Interviewer: What is the target?

Designer: It is the putative regulatory protein MalR, or possibly one domain of it. The site is a mostly helical surface with an adjoining loop, and the binder is a nanobody.

Interviewer: The target sequence is MIDFESKFGKCPMYYTMSAVEGKWKWIILWEIYKAEVIRYNKLREELQPIAHKTLSKQLKELETSKLIHREQYNEVPPKVEYSLTNEGKTLIPILELMYQWGEKHIPKKE

The starting nanobody is DVQLQESGGGLVQAGGSLRLSCAASGSIDSLLKIGWWRQAPGKEREFVARIFLKEDIGLADSVKGRFTISIDSAENTLALQMNRLKPEDTAVYYCFAYKGGEYWGQGTQVTVSS

This is the structural model for those sequences.
């Protein structure tokens, strides 16, 4: 029996989808790129209704994949900021195309 | 490729104003992002202001209320109006644009004396 990994494990499309999966990671990358540098609380505000636990998990996964950079400043209260890594920036042309496609296909309100 | 050329830098007393301009070789309206970054001596380049998708304006907290960013589509230029300048605004100011890749100008010096 051919399992999924033996058939698609080396597929570049599958690799990309696995690295940035779910509805939030693409949107997070877009918002971070738009802002250049963004604080955690501001990012959560822009992405409401995202739950804190969900955002924290998504950000940790993106950081582990080396797509975003997390910087913490030792002040009171602590300031945490996010930005894209150089690798993360290589995804922006894809996001730009995704945006353009969405812009053309989103139904207009009447 | 996008070529960017800054102008308008100079020496100004604290509290004064300057207007920076950035001319682009291609249509500014075709850019995903265009804006300004600055670099003081011995420091990392830092974000100042940008326009995203022609209309979404963002400014760094340190310049909000003092700086205004705008596009003149007729002149195909980006402007940064800098008011109530402070000595800590002293830096080389770089025009930045994104279209399939990152593009930077050569920079213009802004010096604010006390």

How should we read the results?

Designer: All structures and effects here come from computer models, with no experimental testing. Numbering runs sequentially along each chain, without an antibody scheme. Every mutation is in the binder, and each round is compared with the template, the best design so far.

Interviewer: What does R50A do?

Designer: Arg50 in CDR2 rests against target Lys34 and hydrogen-bonds to its backbone. Predicted affinity decreases, and the model cannot place the variant reliably. Alanine presumably lacks the reach and the donor group for that bond.

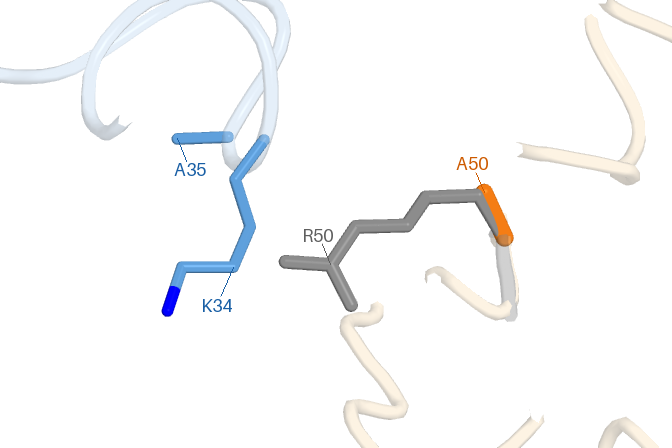
R50A is overlaid on the template's pose near target Lys34 and Ala35, with the old side chain gray, the new one orange and target residues blue. Each close-up shows one of several predicted models, with close polar atoms joined by dashes; the text counts only contacts that most of the models share.

Interviewer: What about K33F, Y98H and G100R together?

Designer: Lys33 in CDR1 touches target Tyr33, bonds to its backbone and forms a salt bridge with target Glu36. In CDR3, Tyr98 lies against target Tyr33 and Ile92, while Gly100 grazes target Glu96. The combination is predicted to be harmful. No dependable pose emerges; losing lysine's polar contacts may contribute, but the effects cannot be separated.

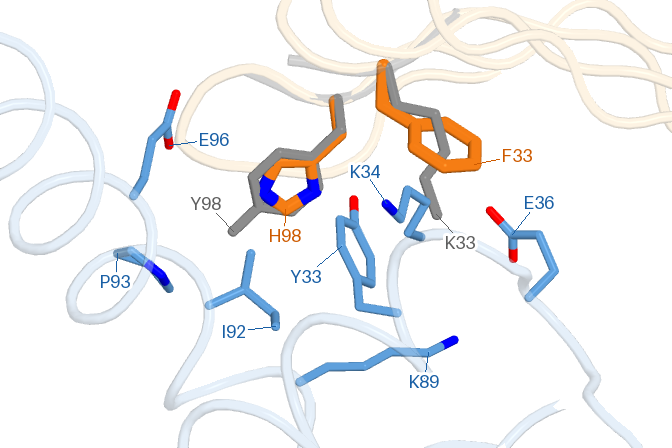
K33F and Y98H are overlaid on the template's pose near target Tyr33, Glu36 and Ile92.

Interviewer: And E102Y?

Designer: Glu102 in CDR3 forms a salt bridge with target Lys89. Predicted affinity increases, so this becomes the template. Tyr102 touches Lys89 and Glu36 and hydrogen-bonds to the latter. Binder Trp37 also gains a bond to Glu36, and both it and binder Phe47 now meet target Val37, although Lys33 packs less against Glu36. A neutral ring probably suits a position between opposite charges.

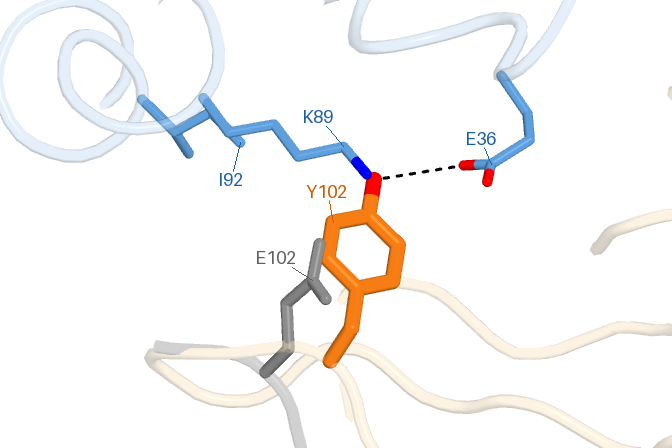
E102Y is shown with target Glu36, Lys89 and Ile92.

Interviewer: How does L53A fare?

Designer: Leu53 in CDR2 only brushes target Tyr99 in this template. Trimming it is predicted to be helpful, and the mutation is kept. Ala53 has no lasting target contact, so the contacts leave the gain unexplained.

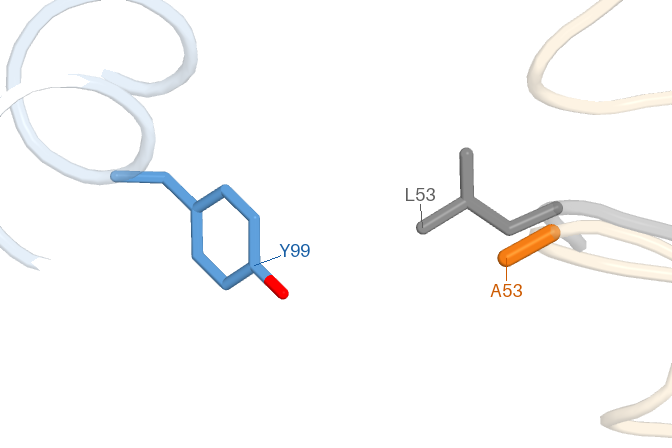
L53A is shown with target Tyr99.

Interviewer: What happens with R50G, D56Y and Y98R?

Designer: Arg50 now bonds to the backbone of target Lys34 and Ala35, Asp56 skims Lys34, and Tyr98 touches target Tyr33, Ile92 and Glu96. Predicted affinity decreases sharply, with no trustworthy pose. Glycine cannot replace arginine's side-chain bonds, though the other mutations may share the blame.

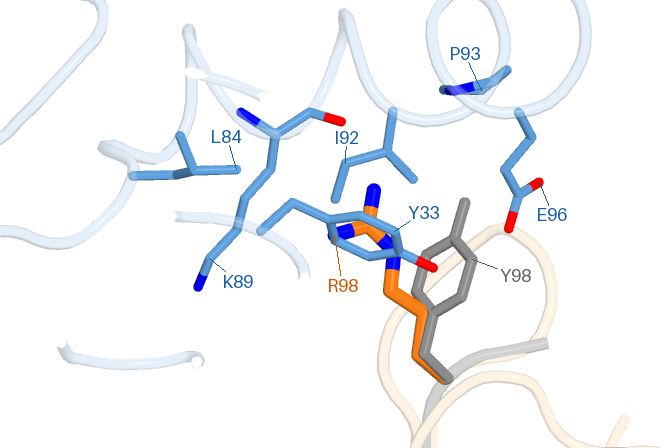
Y98R is overlaid on the template's pose near target Tyr33, Ile92 and Glu96.

Interviewer: And K33R, F96Y and Y102G?

Designer: All the original residues engage target Glu36: Lys33 by a salt bridge, Phe96 by packing and Tyr102 by a hydrogen bond. This set is predicted to be very harmful. The binder's placement becomes uncertain, perhaps because so much changes around Glu36 at once.

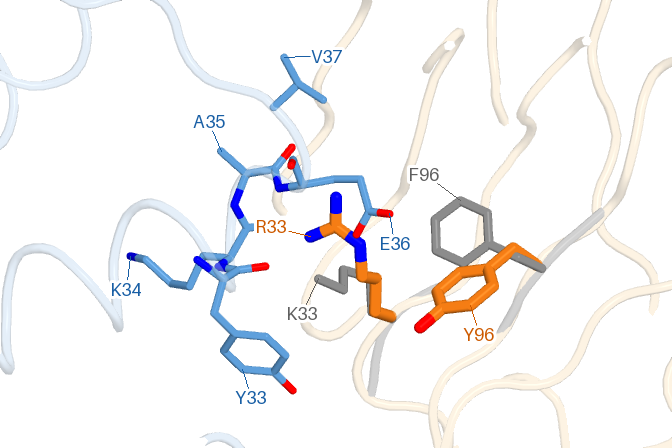
K33R and F96Y are overlaid on the template's pose near target Tyr33, Glu36 and Val37.

Interviewer: What about K33L alone?

Designer: Lys33 links the backbone of target Tyr33 with the carboxylate of target Glu36. Predicted affinity decreases greatly, and the model finds no convincing pose. Leucine offers neither a charge nor a side-chain donor, which suggests that hydrophobic bulk is not enough here.

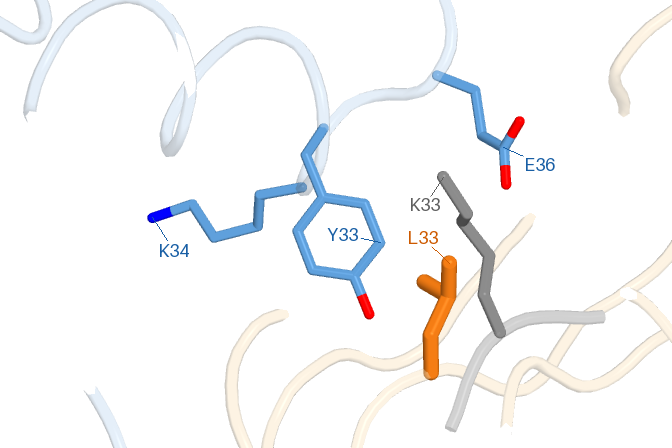
K33L is shown with target Tyr33, Lys34 and Glu36.

Interviewer: How do R50M, F52E and F96K fare?

Designer: Arg50 holds the target backbone, Phe52 nestles against target Trp30, Tyr33 and Lys34, and Phe96 touches target Glu36. The result is a large decrease in predicted affinity, without a reliable pose. Removing a donor and turning aromatic rings into charges could each be costly.

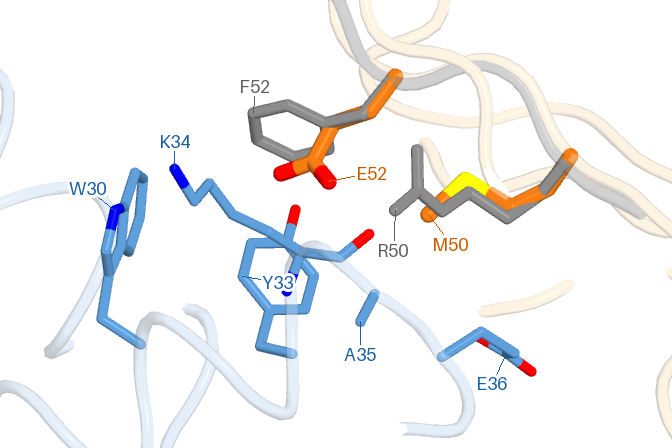
F52E and R50M are overlaid on the template's pose near target Trp30, Tyr33, Lys34 and Ala35.

Interviewer: What do L32H, Y98M and Y102Q do?

Designer: Leu32 and Tyr98 both touch target Tyr33. Tyr98 also reaches target Ile92 and Glu96, while Tyr102 bonds to target Glu36 and touches Lys89 and Ile92. Together the mutations are predicted to be strongly harmful. His32 bonds to Glu96 and Gln102 to Lys89, but Met98 keeps only Tyr33. The new bonds apparently cannot offset the lost ring packing and Glu36 bond.

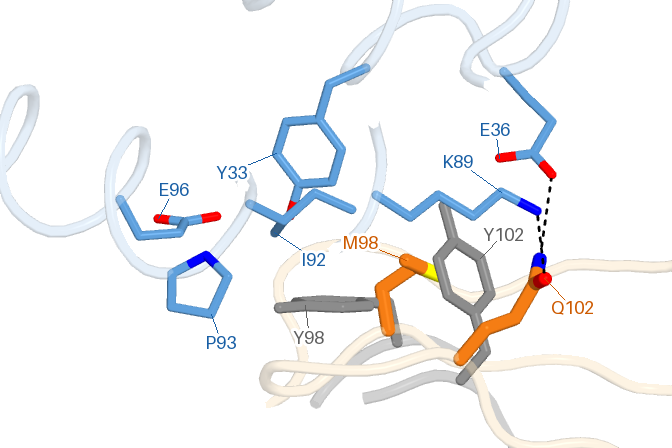
Y102Q and Y98M are shown with target Tyr33, Glu36, Lys89 and Ile92.

Interviewer: And D29N, L32R and K99D?

Designer: Leu32 lies against target Tyr33, while Asp29 and Lys99 make no persistent target contact. Predicted affinity increases greatly, and all three enter the template. Arg32 packs against target Glu96 and forms a salt bridge with it; Asn29 and Asp99 still make no stable contact. The new charge pair is a plausible cause, but this round does not isolate it.

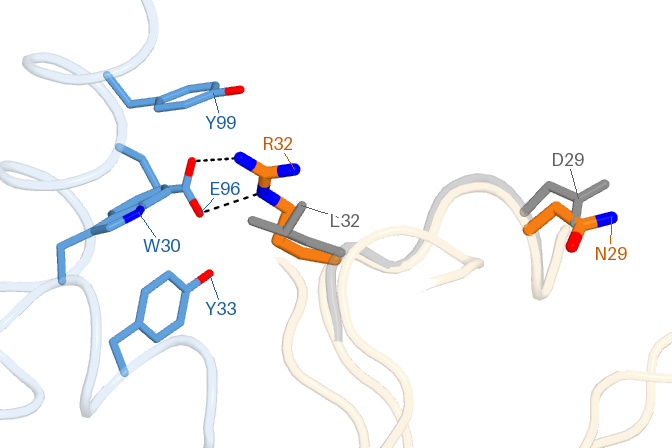
L32R and D29N are shown with target Trp30, Tyr33, Glu96 and Tyr99.

Interviewer: What about R50F, Y98F and Y102T?

Designer: Arg50 bonds to the target backbone, Tyr98 covers target Tyr33 and Ile92, and Tyr102 bonds to target Glu36 beside Lys89. These mutations are predicted to be very harmful, leaving the pose unresolved. Phenylalanine cannot supply arginine's bonds and threonine is probably too short to reach Glu36, so Y98F itself cannot be judged.

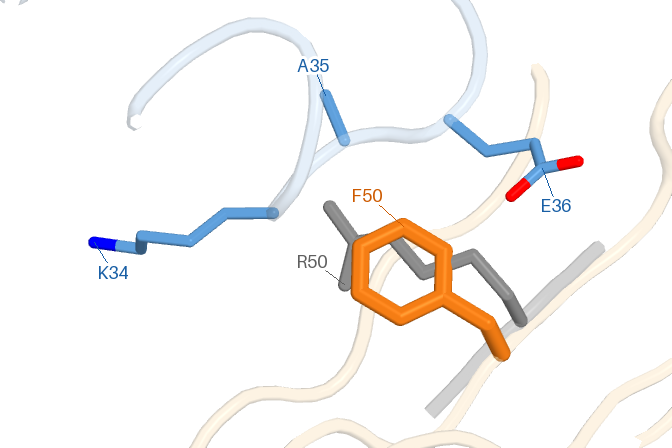
R50F is shown with target Lys34, Ala35 and Glu36.

Interviewer: How about R32Y, F52Y and Y102E?

Designer: Arg32 pairs with target Glu96, Phe52 sits against target Trp30, Tyr33 and Lys34, and Tyr102 spans target Glu36 and Lys89. Predicted affinity decreases steeply. Tyr52 keeps the same neighbors, but Tyr32 touches Glu96 without a salt bridge, and binder Tyr98 loses target Tyr33. Glu102 pairs with Lys89 while bringing negative charge near Glu36. A poorer charge match is a likely contributor.

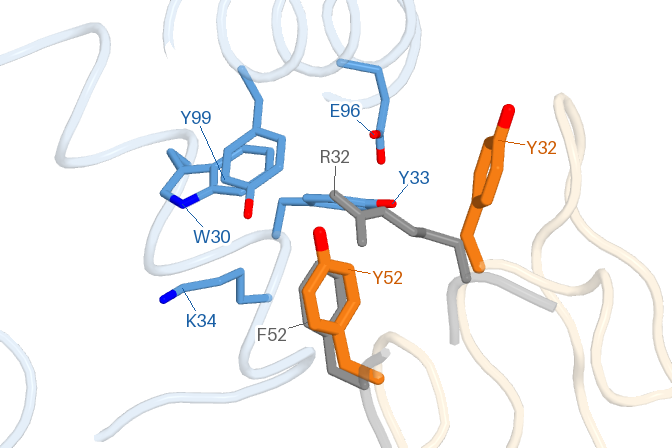
F52Y and R32Y are shown with target Trp30, Tyr33, Lys34 and Glu96.

Interviewer: What does K54G do?

Designer: Lys54 in CDR2 has no regular contact with the target. The mutation is predicted to be harmless but offers no clear gain, so the template stays. Gly54 makes no steady contact either, consistent with a position outside the interface.

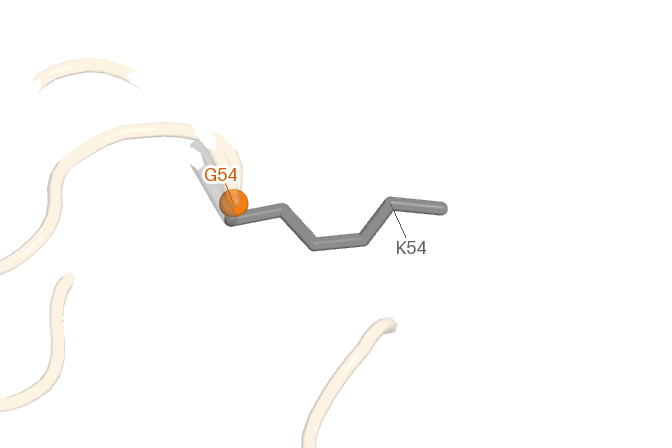
K54G is shown with no target residue close enough to draw.

Interviewer: And Y98R alone?

Designer: Tyr98 rests on target Tyr33 and Ile92. Here predicted affinity decreases. Arg98 touches the same residues, and binder Tyr102 even gains Ile92, so the contacts do not explain the loss. A ring may simply suit this hydrophobic patch better than a flexible, charged chain.

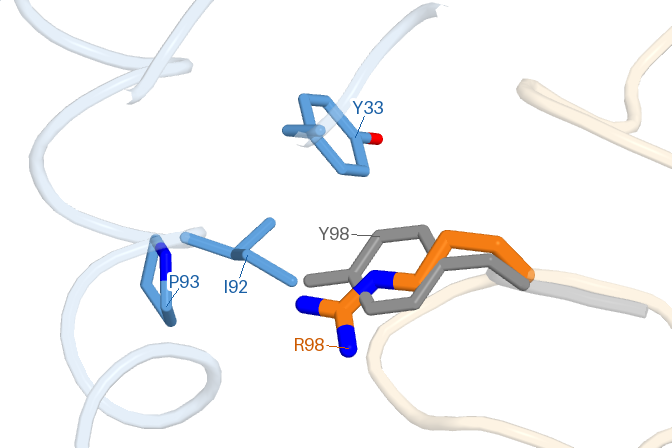
Y98R is shown with target Tyr33, Ile92 and Pro93.

Interviewer: What happens with R50K?

Designer: Arg50 bonds to the backbone of target Lys34 and Ala35 and packs against Ala35. Predicted affinity is essentially unchanged, and the template keeps arginine. Lys50 retains the Lys34 bond and the packing, though not the Ala35 bond. A long, positive donor seems sufficient.

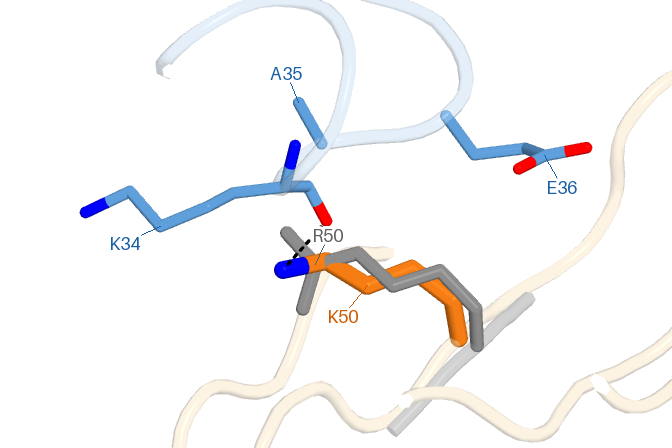
R50K is shown with target Lys34, Ala35 and Glu36.

Interviewer: And Y102E alone?

Designer: Tyr102 bonds to target Glu36 and leans on target Lys89. Reverting it is predicted to be harmful. Glu102 restores the Lys89 salt bridge but gives up the Glu36 bond, and binder Arg32 loses its packing on target Glu96. Tyrosine's ring and hydroxyl appear to be worth more than that charge pair.

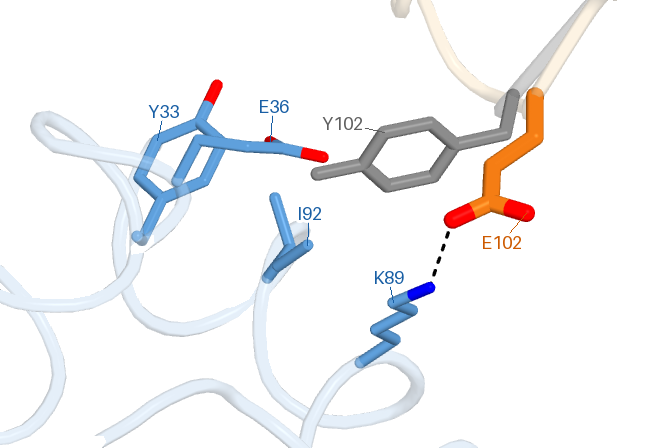
Y102E is shown with target Tyr33, Glu36, Lys89 and Ile92.

Interviewer: Which design comes out best?

Designer: The one carrying D29N, L32R, L53A, K99D and E102Y. Its predicted affinity is far above the start's, although the modelled interface is only moderately confident.

Its sequence is DVQLQESGGGLVQAGGSLRLSCAASGSINSLRKIGWWRQAPGKEREFVARIFAKEDIGLADSVKGRFTISIDSAENTLALQMNRLKPEDTAVYYCFAYDGGYYWGQGTQVTVSS

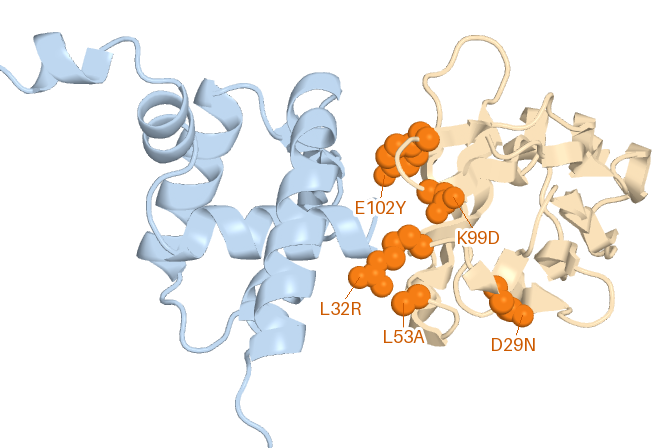
The whole final complex is shown with the target pale blue, the binder pale orange and side chains that differ from the start as orange spheres.

Interviewer: So what does this target want from a binder?

Designer: The predictions favor surrounding target Glu36 with a positive Lys33, hydrogen bonds from Trp37 and Tyr102, and packing from Phe47 and Phe96. They favor arginine or lysine at binder position 50 to reach the target backbone, and tyrosine at 98 against target Tyr33 and Ile92.

Arg32 opposite target Glu96 and Phe52 against target Trp30, Tyr33 and Lys34 also look suitable, though neither is changed alone. Binder Asp61 pairs with target Arg39 near the like-charged Glu81, but its value is untested. Binder positions 53 and 54 can be small.

The predictions argue against a nonpolar residue at binder position 33, a short one at 50, arginine at 98 and glutamate at 102.